# Editing a minibinder against a SUKH-3 domain protein

The binder covers a surface of loops and strands on its target, a SUKH-3 domain containing protein from Actinomycetes, where charged side chains lie among nonpolar ones. All structures and binding outcomes here are computed predictions, not laboratory measurements.

Target sequence: MARVTDFSAEAKDALFAAGWTPGRRVDIADWCARLTESGVAVHDSAKAFLAEFGKISIEFSGKGISRAREAFSIDPSLCLGEEGRFFEWGQLIGKIIVPVGELDEGRSFLGIDEDGAIYLVVDWLGKFGSGCAGIESLVLGVAPETIYDSYPKS

Starting binder, 87 residues: RKFVYLEDDEYEELLERGEKASDEEFPEVFKDFVNEKREEKGEEPLSDEELDKAAERFRKDFAKYREYISEGGDKMNLLKMKRFRPV

Backbone model:
Amino acid sequence: MARVTDFSAEAKDALFAAGWTPGRRVDIADWCARLTESGVAVHDSAKAFLAEFGKISIEFSGKGISRAREAFSIDPSLCLGEEGRFFEWGQLIGKIIVPVGELDEGRSFLGIDEDGAIYLVVDWLGKFGSGCAGIESLVLGVAPETIYDSYPKS
Amino acid sequence: RKFVYLEDDEYEELLERGEKASDEEFPEVFKDFVNEKREEKGEEPLSDEELDKAAERFRKDFAKYREYISEGGDKMNLLKMKRFRPV
Repeated sequence: MARVTDFSAEAKDALFAAGWTPGRRVDIADWCARLTESGVAVHDSAKAFLAEFGKISIEFSGKGISRAREAFSIDPSLCLGEEGRFFEWGQLIGKIIVPVGELDEGRSFLGIDEDGAIYLVVDWLGKFGSGCAGIESLVLGVAPETIYDSYPKS
Repeated sequence: RKFVYLEDDEYEELLERGEKASDEEFPEVFKDFVNEKREEKGEEPLSDEELDKAAERFRKDFAKYREYISEGGDKMNLLKMKRFRPV
């Protein structure tokens, strides 16, 4: 579970304003059922992340640290119909990437692997970081590391 | 949900066309560009409703782009983050 001291003051303030506090838990049963019906293997890291940060939406604008800060929402239902994309990227990197939300009003999707790494998932694959560091990157506007700039040829 | 995929250079071209357009011309500039690129790629044209939604989203993106650049933001990171354009 994330603690206040796991975040910078700026990220903590934004998370608090969005309704996160240490020990936060939400019901994830419906999300897990829907993801499972779609063929997604919902690992423990995804369950923990969704239970703590699920339903959080943060609206941003302006310059971040190394990218524009953009709104994001933690809600796997926003990834409906895109599960195949998460599966394909997961296979390419040898991970199970569970859909968990969207960034920039659906321009890109967010996923989490079994080790807690948070990804930007579209027609390219980026990595924001693991656990609280990944969340910090989303909140403060840190550009993700490019893992693949586009789908590999063949 | 449908998406408009543009390469970095295509999106950069769209931004340039947007800079030259009056507010009144803006929606048609966007729609013409998107139809042109989809036809080049052999993709099915978007419906009028889809085009209207995409044009309004691009207007928001364009305003954010101008603000971000005016604040000293890195254009390359913006282009990459904006590559995939939902309708």

Each round edits the baseline, meaning the best binder so far, and is compared with it. Residues belong to the binder unless assigned to the target.

## Round 1

Loop residue Arg83 forms a salt bridge and a hydrogen bond with target Asp149. What does Arg83→Trp do?

Result: Predicted affinity is lower. The variant cannot be placed reliably, but losing the charge pair is a plausible cause.

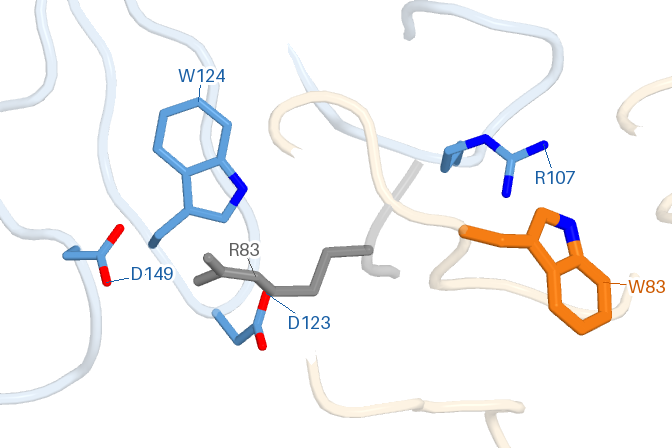
Arg83→Trp overlaid on the baseline pose near target Asp123 and Asp149, with the old side chain gray, the new one orange and target residues blue. Here and below, any dashes link polar atoms that lie close in one sampled model; the text counts only contacts that most of the models share.

## Round 2

Arg1 pairs with target Glu102 and Arg83 with target Asp149, while Glu67 and Lys80 only graze the surface. How does Arg1→Tyr/Glu67→Asp/Lys80→Val/Arg83→Gln fare?

Result: It is expected to be a weaker binder. Its placement is uncertain; removing both arginines may matter, though no edit is isolated.

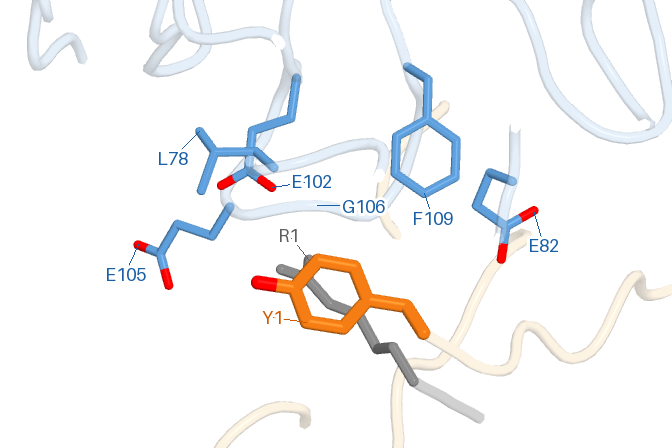
Arg1→Tyr overlaid on the baseline pose near target Glu102 and Phe109.

## Round 3

Tyr68, in helix 3, rests against target Lys63, Arg67 and Ala68. What follows from Tyr68→Val?

Result: Predicted affinity is much lower, and no dependable pose emerges. Valine branches close to the backbone, which may unsettle the helix as well as shorten its reach.

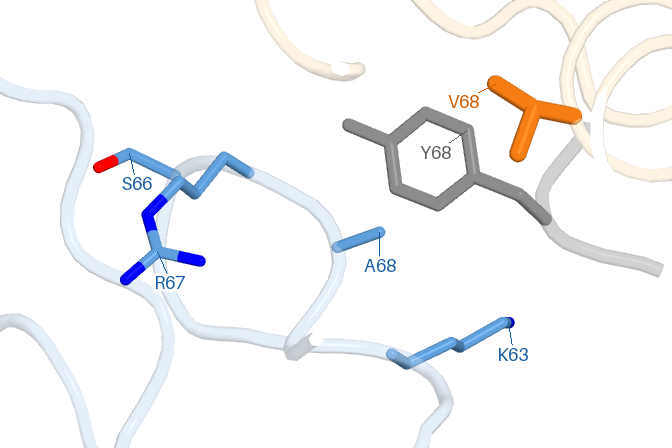
Tyr68→Val beside target Lys63, Arg67 and Ala68.

## Round 4

Arg1 makes its salt bridge to target Glu102 from the tip of the chain. What happens with Arg1→Ser alone?

Result: A weaker binder is expected. The pose is unresolved, but serine is probably too short to replace arginine's contact.

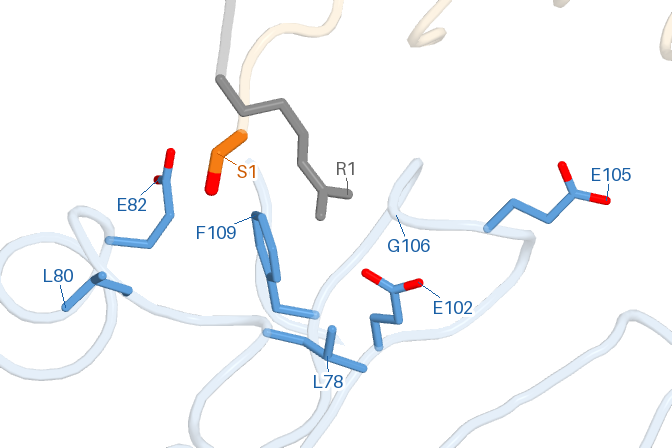
Arg1→Ser superimposed on the baseline pose near target Glu82 and Glu102.

## Round 5

Arg1 pairs with target Glu102, Asp61 with target Arg107, and Lys82 with target Glu70 and Asp104; Lys80 makes only glancing contact. What about Arg1→Pro/Asp61→Pro/Lys80→Ser/Lys82→Ala?

Result: Predicted affinity is lower, with no trustworthy pose. Lost salt bridges and a proline within helix 3 could both contribute.

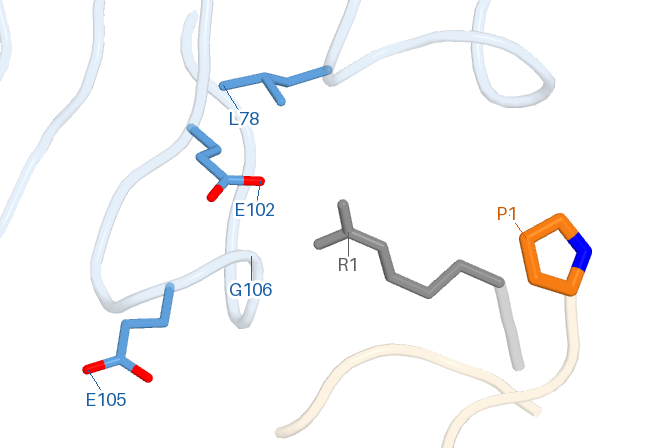
Arg1→Pro overlaid on the baseline pose near target Leu78 and Glu102.

## Round 6

Arg1 meets target Glu102, Phe3 lies on target Phe109, Arg57 hydrogen-bonds to the backbone of target Asp104 and Glu105, and Glu67 brushes target Gly62. How does Arg1→Asn/Phe3→Arg/Arg57→His/Glu67→Asn compare?

Result: It is expected to be a much weaker binder. Its position is uncertain, and the loss cannot be assigned to one edit.

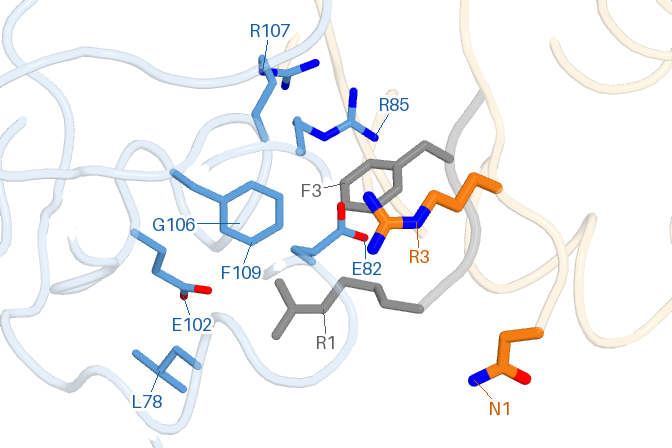
Phe3→Arg and Arg1→Asn overlaid on the baseline pose near target Glu102 and Phe109.

## Round 7

The baseline still joins Arg1 to target Glu102. What is the effect of Arg1→Thr?

Result: Predicted affinity is far lower. Threonine, like serine, may lack the reach, but without a reliable pose its larger penalty is unexplained.

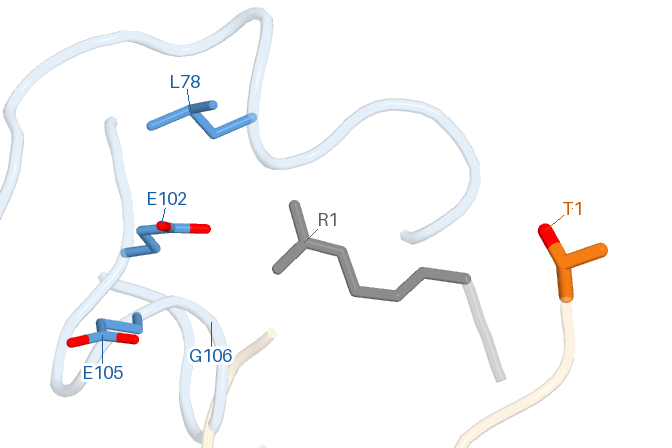
Arg1→Thr superimposed on the baseline pose near target Leu78 and Glu102.

## Round 8

The binder's Arg85, in strand 2, sits close to target Arg107. What does Arg85→Val do?

Result: Predicted affinity is much higher, and this becomes the baseline. Valine scarcely contacts target Arg107, so the gain probably reflects relief of charge repulsion, perhaps helped by valine's preference for strands. It comes despite lost contacts from Met81 to target Arg67 and from Arg83 to the backbone of target Asp149.

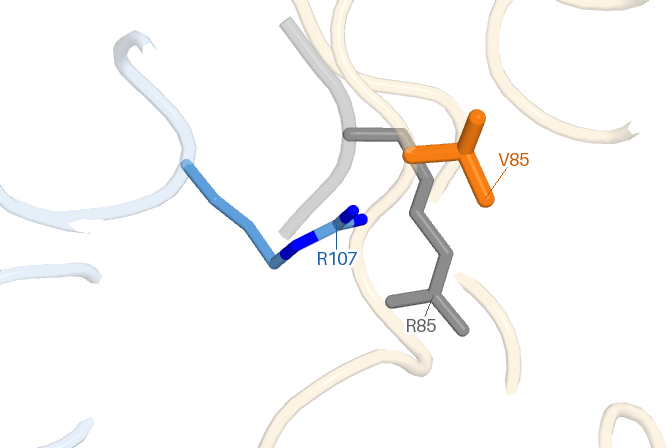
Arg85→Val beside target Arg107.

## Round 9

Neighboring Phe84 leans on target Asp123, and its backbone hydrogen-bonds to target Arg107. How does Phe84→Val fare?

Result: A stronger binder is expected, and the edit is kept. Valine retains the backbone bond and lies against target Val122, while Arg83 gains a salt bridge to target Asp123. Phe3 shifts from target Val122 to target Phe109, and Arg1 bonds to the backbone of target Leu78. The smaller side chain may let the strand settle better.

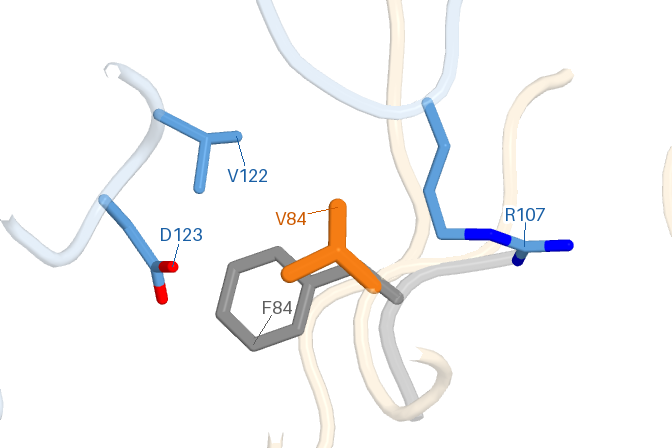
Phe84→Val with target Arg107, Val122 and Asp123.

## Round 10

Gly72 skims target Lys63, and Asn77 bonds to the backbone of target Ser66. Met81 nestles among target Leu120, Trp124 and Pro144, while Lys82 pairs with target Glu70 and Asp104. What follows from Gly72→Gln/Asn77→Gln/Met81→Ile/Lys82→His?

Result: Predicted affinity is much lower, and placement is unreliable. Helix 4 may lose both nonpolar fit and charge pairing, though the individual effects are unknown.

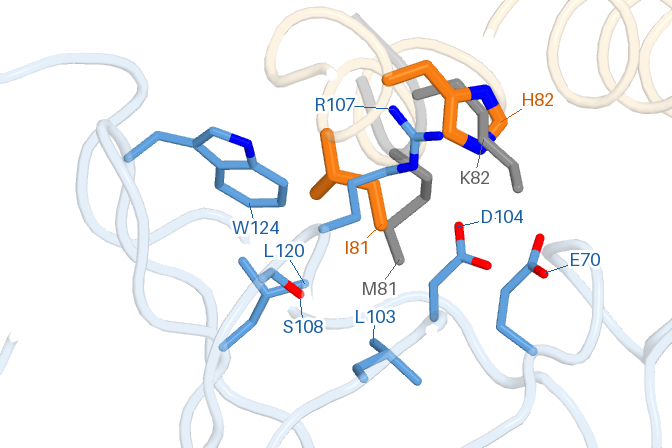
Met81→Ile and Lys82→His with target Glu70, Asp104, Leu120 and Trp124.

## Round 11

Glu39, in helix 2, has no lasting contact with the target. What does the charge reversal Glu39→Lys do?

Result: Predicted affinity is about the same, so the baseline stays. Lysine also makes no steady contact, presumably being too distant to matter.

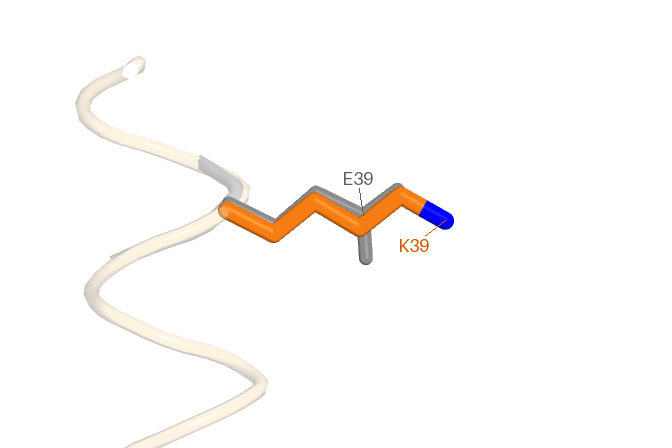
Glu39→Lys, with no target residue near enough to draw.

## Round 12

Phe26 in helix 2 and Leu78 and Leu79 in helix 4 make no consistent target contact. Lys80 now touches target Trp124 and pairs with target Asp149. How does Phe26→Leu/Leu78→Trp/Leu79→Ile/Lys80→Arg compare?

Result: It is expected to be a stronger binder, and all four edits carry forward. Trp78 reaches target Ala68, while Arg80 lies against target Trp124 and Asp149 and bonds to the latter's backbone. Leu26 and Ile79 stay off the interface, and Glu71 loses its hydrogen bond to target Lys63. Broader coverage by helix 4 may explain the gain, but no single edit can be credited.

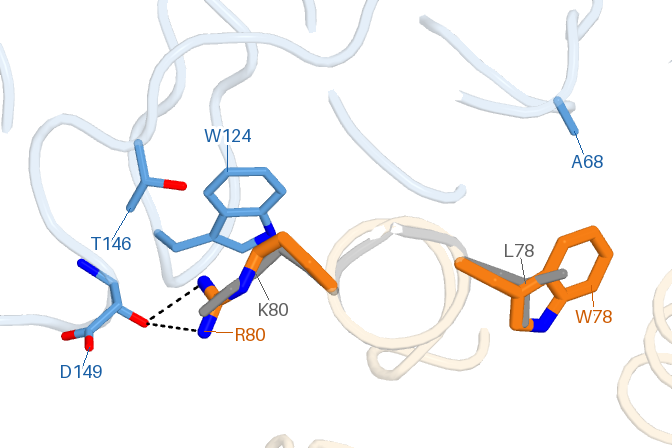
Lys80→Arg and Leu78→Trp with target Ala68, Trp124 and Asp149.

## Round 13

Tyr68 still lies along target Lys63, Arg67 and Ala68. What happens when Tyr68→Phe removes its hydroxyl?

Result: Predicted affinity hardly changes, and tyrosine stays. Phenylalanine touches the same residues, suggesting that the hydroxyl adds little.

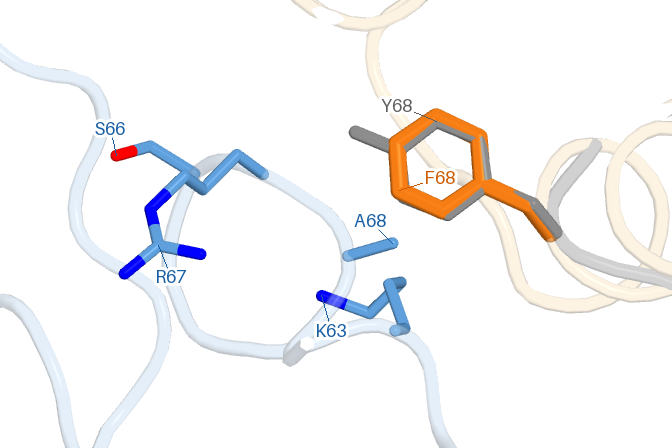
Tyr68→Phe beside target Lys63, Arg67 and Ala68.

## Round 14

Loop residue Asp74 just brushes target Ser66. What is the effect of Asp74→Leu?

Result: Binding is expected to be similar, and the edit is not kept. Leucine's contact is equally faint, so chemistry probably matters little at this edge.

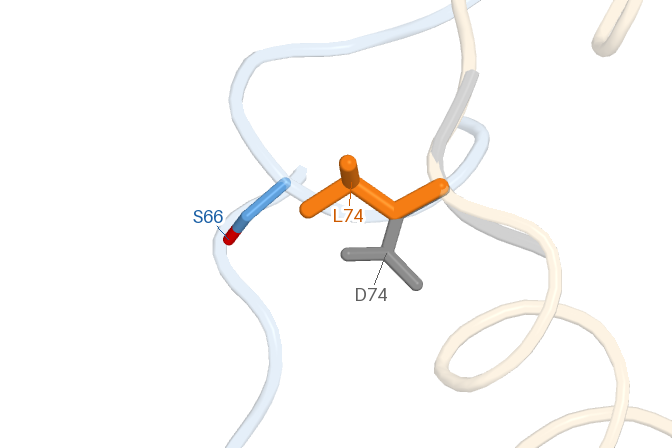
Asp74→Leu beside target Ser66.

## Round 15

Tyr68, Glu71 and, faintly, Gly72 meet the target loop around Lys63, while Val84's backbone bonds to target Arg107. What about Tyr68→Leu/Glu71→Gln/Gly72→Ala/Val84→Arg?

Result: A much weaker binder is expected. Arg84 keeps the backbone bond and adds a salt bridge to target Asp123, but the other edited positions lose steady contact. Arg1 also shifts, leaving target Leu78, Glu82 and Phe109. Together these losses may outweigh the new contacts.

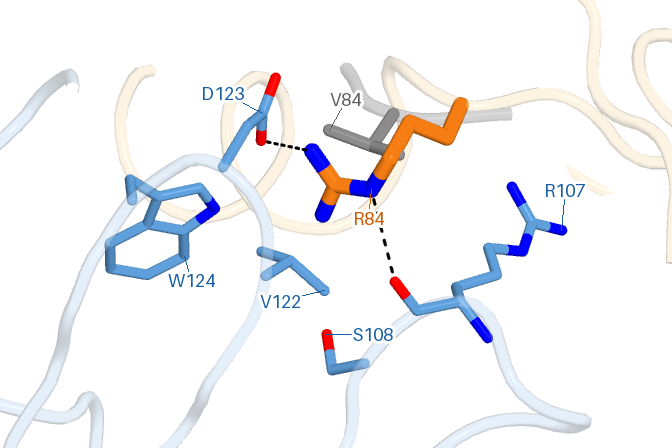
Val84→Arg with target Arg107, Val122 and Asp123.

## Round 16

Arg1 now pairs with target Glu102, hydrogen-bonds with target Leu78, Glu82 and Gly106, and rests on target Phe109. How does Arg1→Phe fare?

Result: Predicted affinity is essentially unchanged, and arginine stays. Phenylalanine keeps the bond from its backbone to target Glu82 and lies against that residue and target Phe109. Its bulk may compensate for the lost salt bridge, as serine and threonine apparently do not in the starting design.

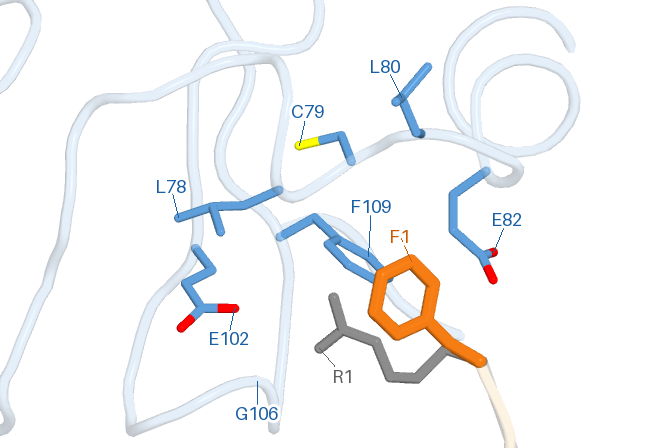
Arg1→Phe with target Glu82, Glu102 and Phe109.

## Round 17

Arg80 contacts target Trp124 and Asp149 from helix 4. What does Arg80→Met do?

Result: The variant is expected to bind about as well, leaving the baseline in place. Methionine lies against target Trp124 and Pro144, suggesting that a long side chain can serve here without a charge.

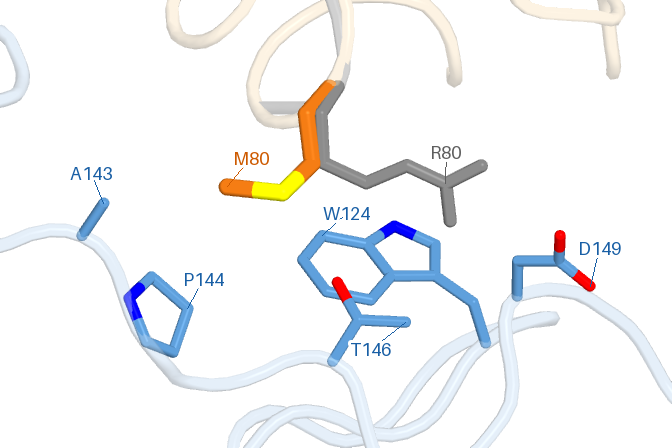
Arg80→Met with target Trp124, Pro144 and Asp149.

## Round 18

Tyr68 presents its ring to target Lys63, Arg67 and Ala68. What follows from Tyr68→Gln?

Result: Predicted affinity stays roughly level, and the edit is not adopted. Glutamine only grazes the loop; Lys64 gains a hydrogen bond to target Ser61, while Glu71 stops resting on target Lys63. The ring thus seems dispensable in this baseline. Valine's earlier penalty may reflect its poorer fit in a helix, or the different baseline.

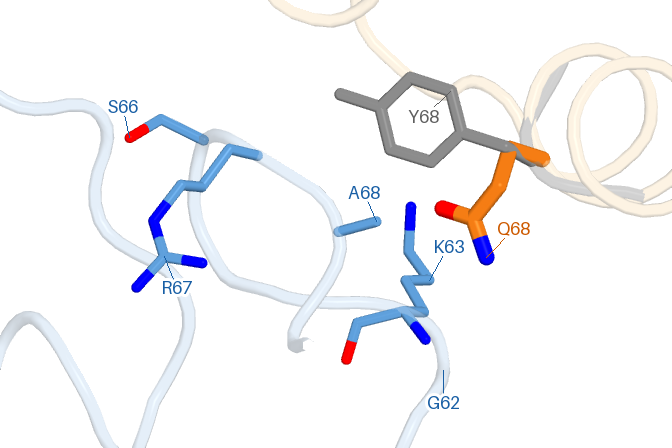
Tyr68→Gln beside target Gly62, Lys63 and Ala68.

## What the predictions favor

The best design comes from round 12. It carries Phe26→Leu/Leu78→Trp/Leu79→Ile/Lys80→Arg/Phe84→Val/Arg85→Val, with a confidently modelled interface and much higher predicted affinity than the start.

Final sequence: RKFVYLEDDEYEELLERGEKASDEELPEVFKDFVNEKREEKGEEPLSDEELDKAAERFRKDFAKYREYISEGGDKMNWIRMKRVVPV

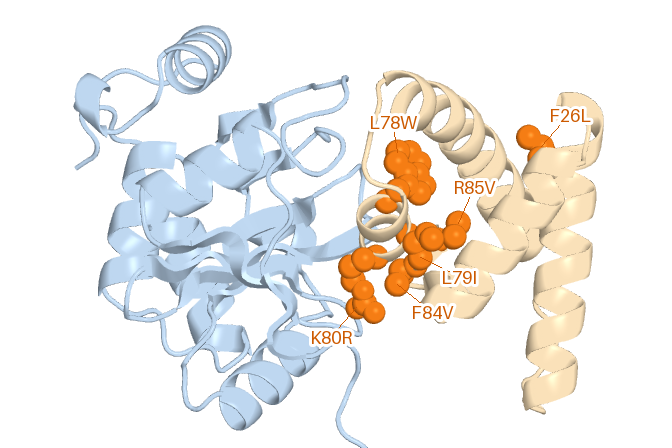
The final complex, with the target pale blue, the binder pale orange and side chains that differ from the start as orange spheres.

In strand 2, the predictions favor compact, uncharged valines at 84 and 85, with a backbone bond from 84 to target Arg107. Just before them, arginine at 83 suits target Asp123 and Asp149. Position 1 appears to need a large side chain, with arginine and phenylalanine comparable.

In helix 4, the favored design sets Met81 against the target's nonpolar patch, Lys82 between target Glu70 and Asp104, and Trp78 on target Ala68, although none is tested alone. Position 80 accepts a long arginine or methionine. In helix 3, position 68 accepts tyrosine, phenylalanine or glutamine.

The predictions argue against arginine at 85 beside target Arg107 and, at least in the starting design, against tryptophan at 83, valine at 68 and short polar side chains at 1.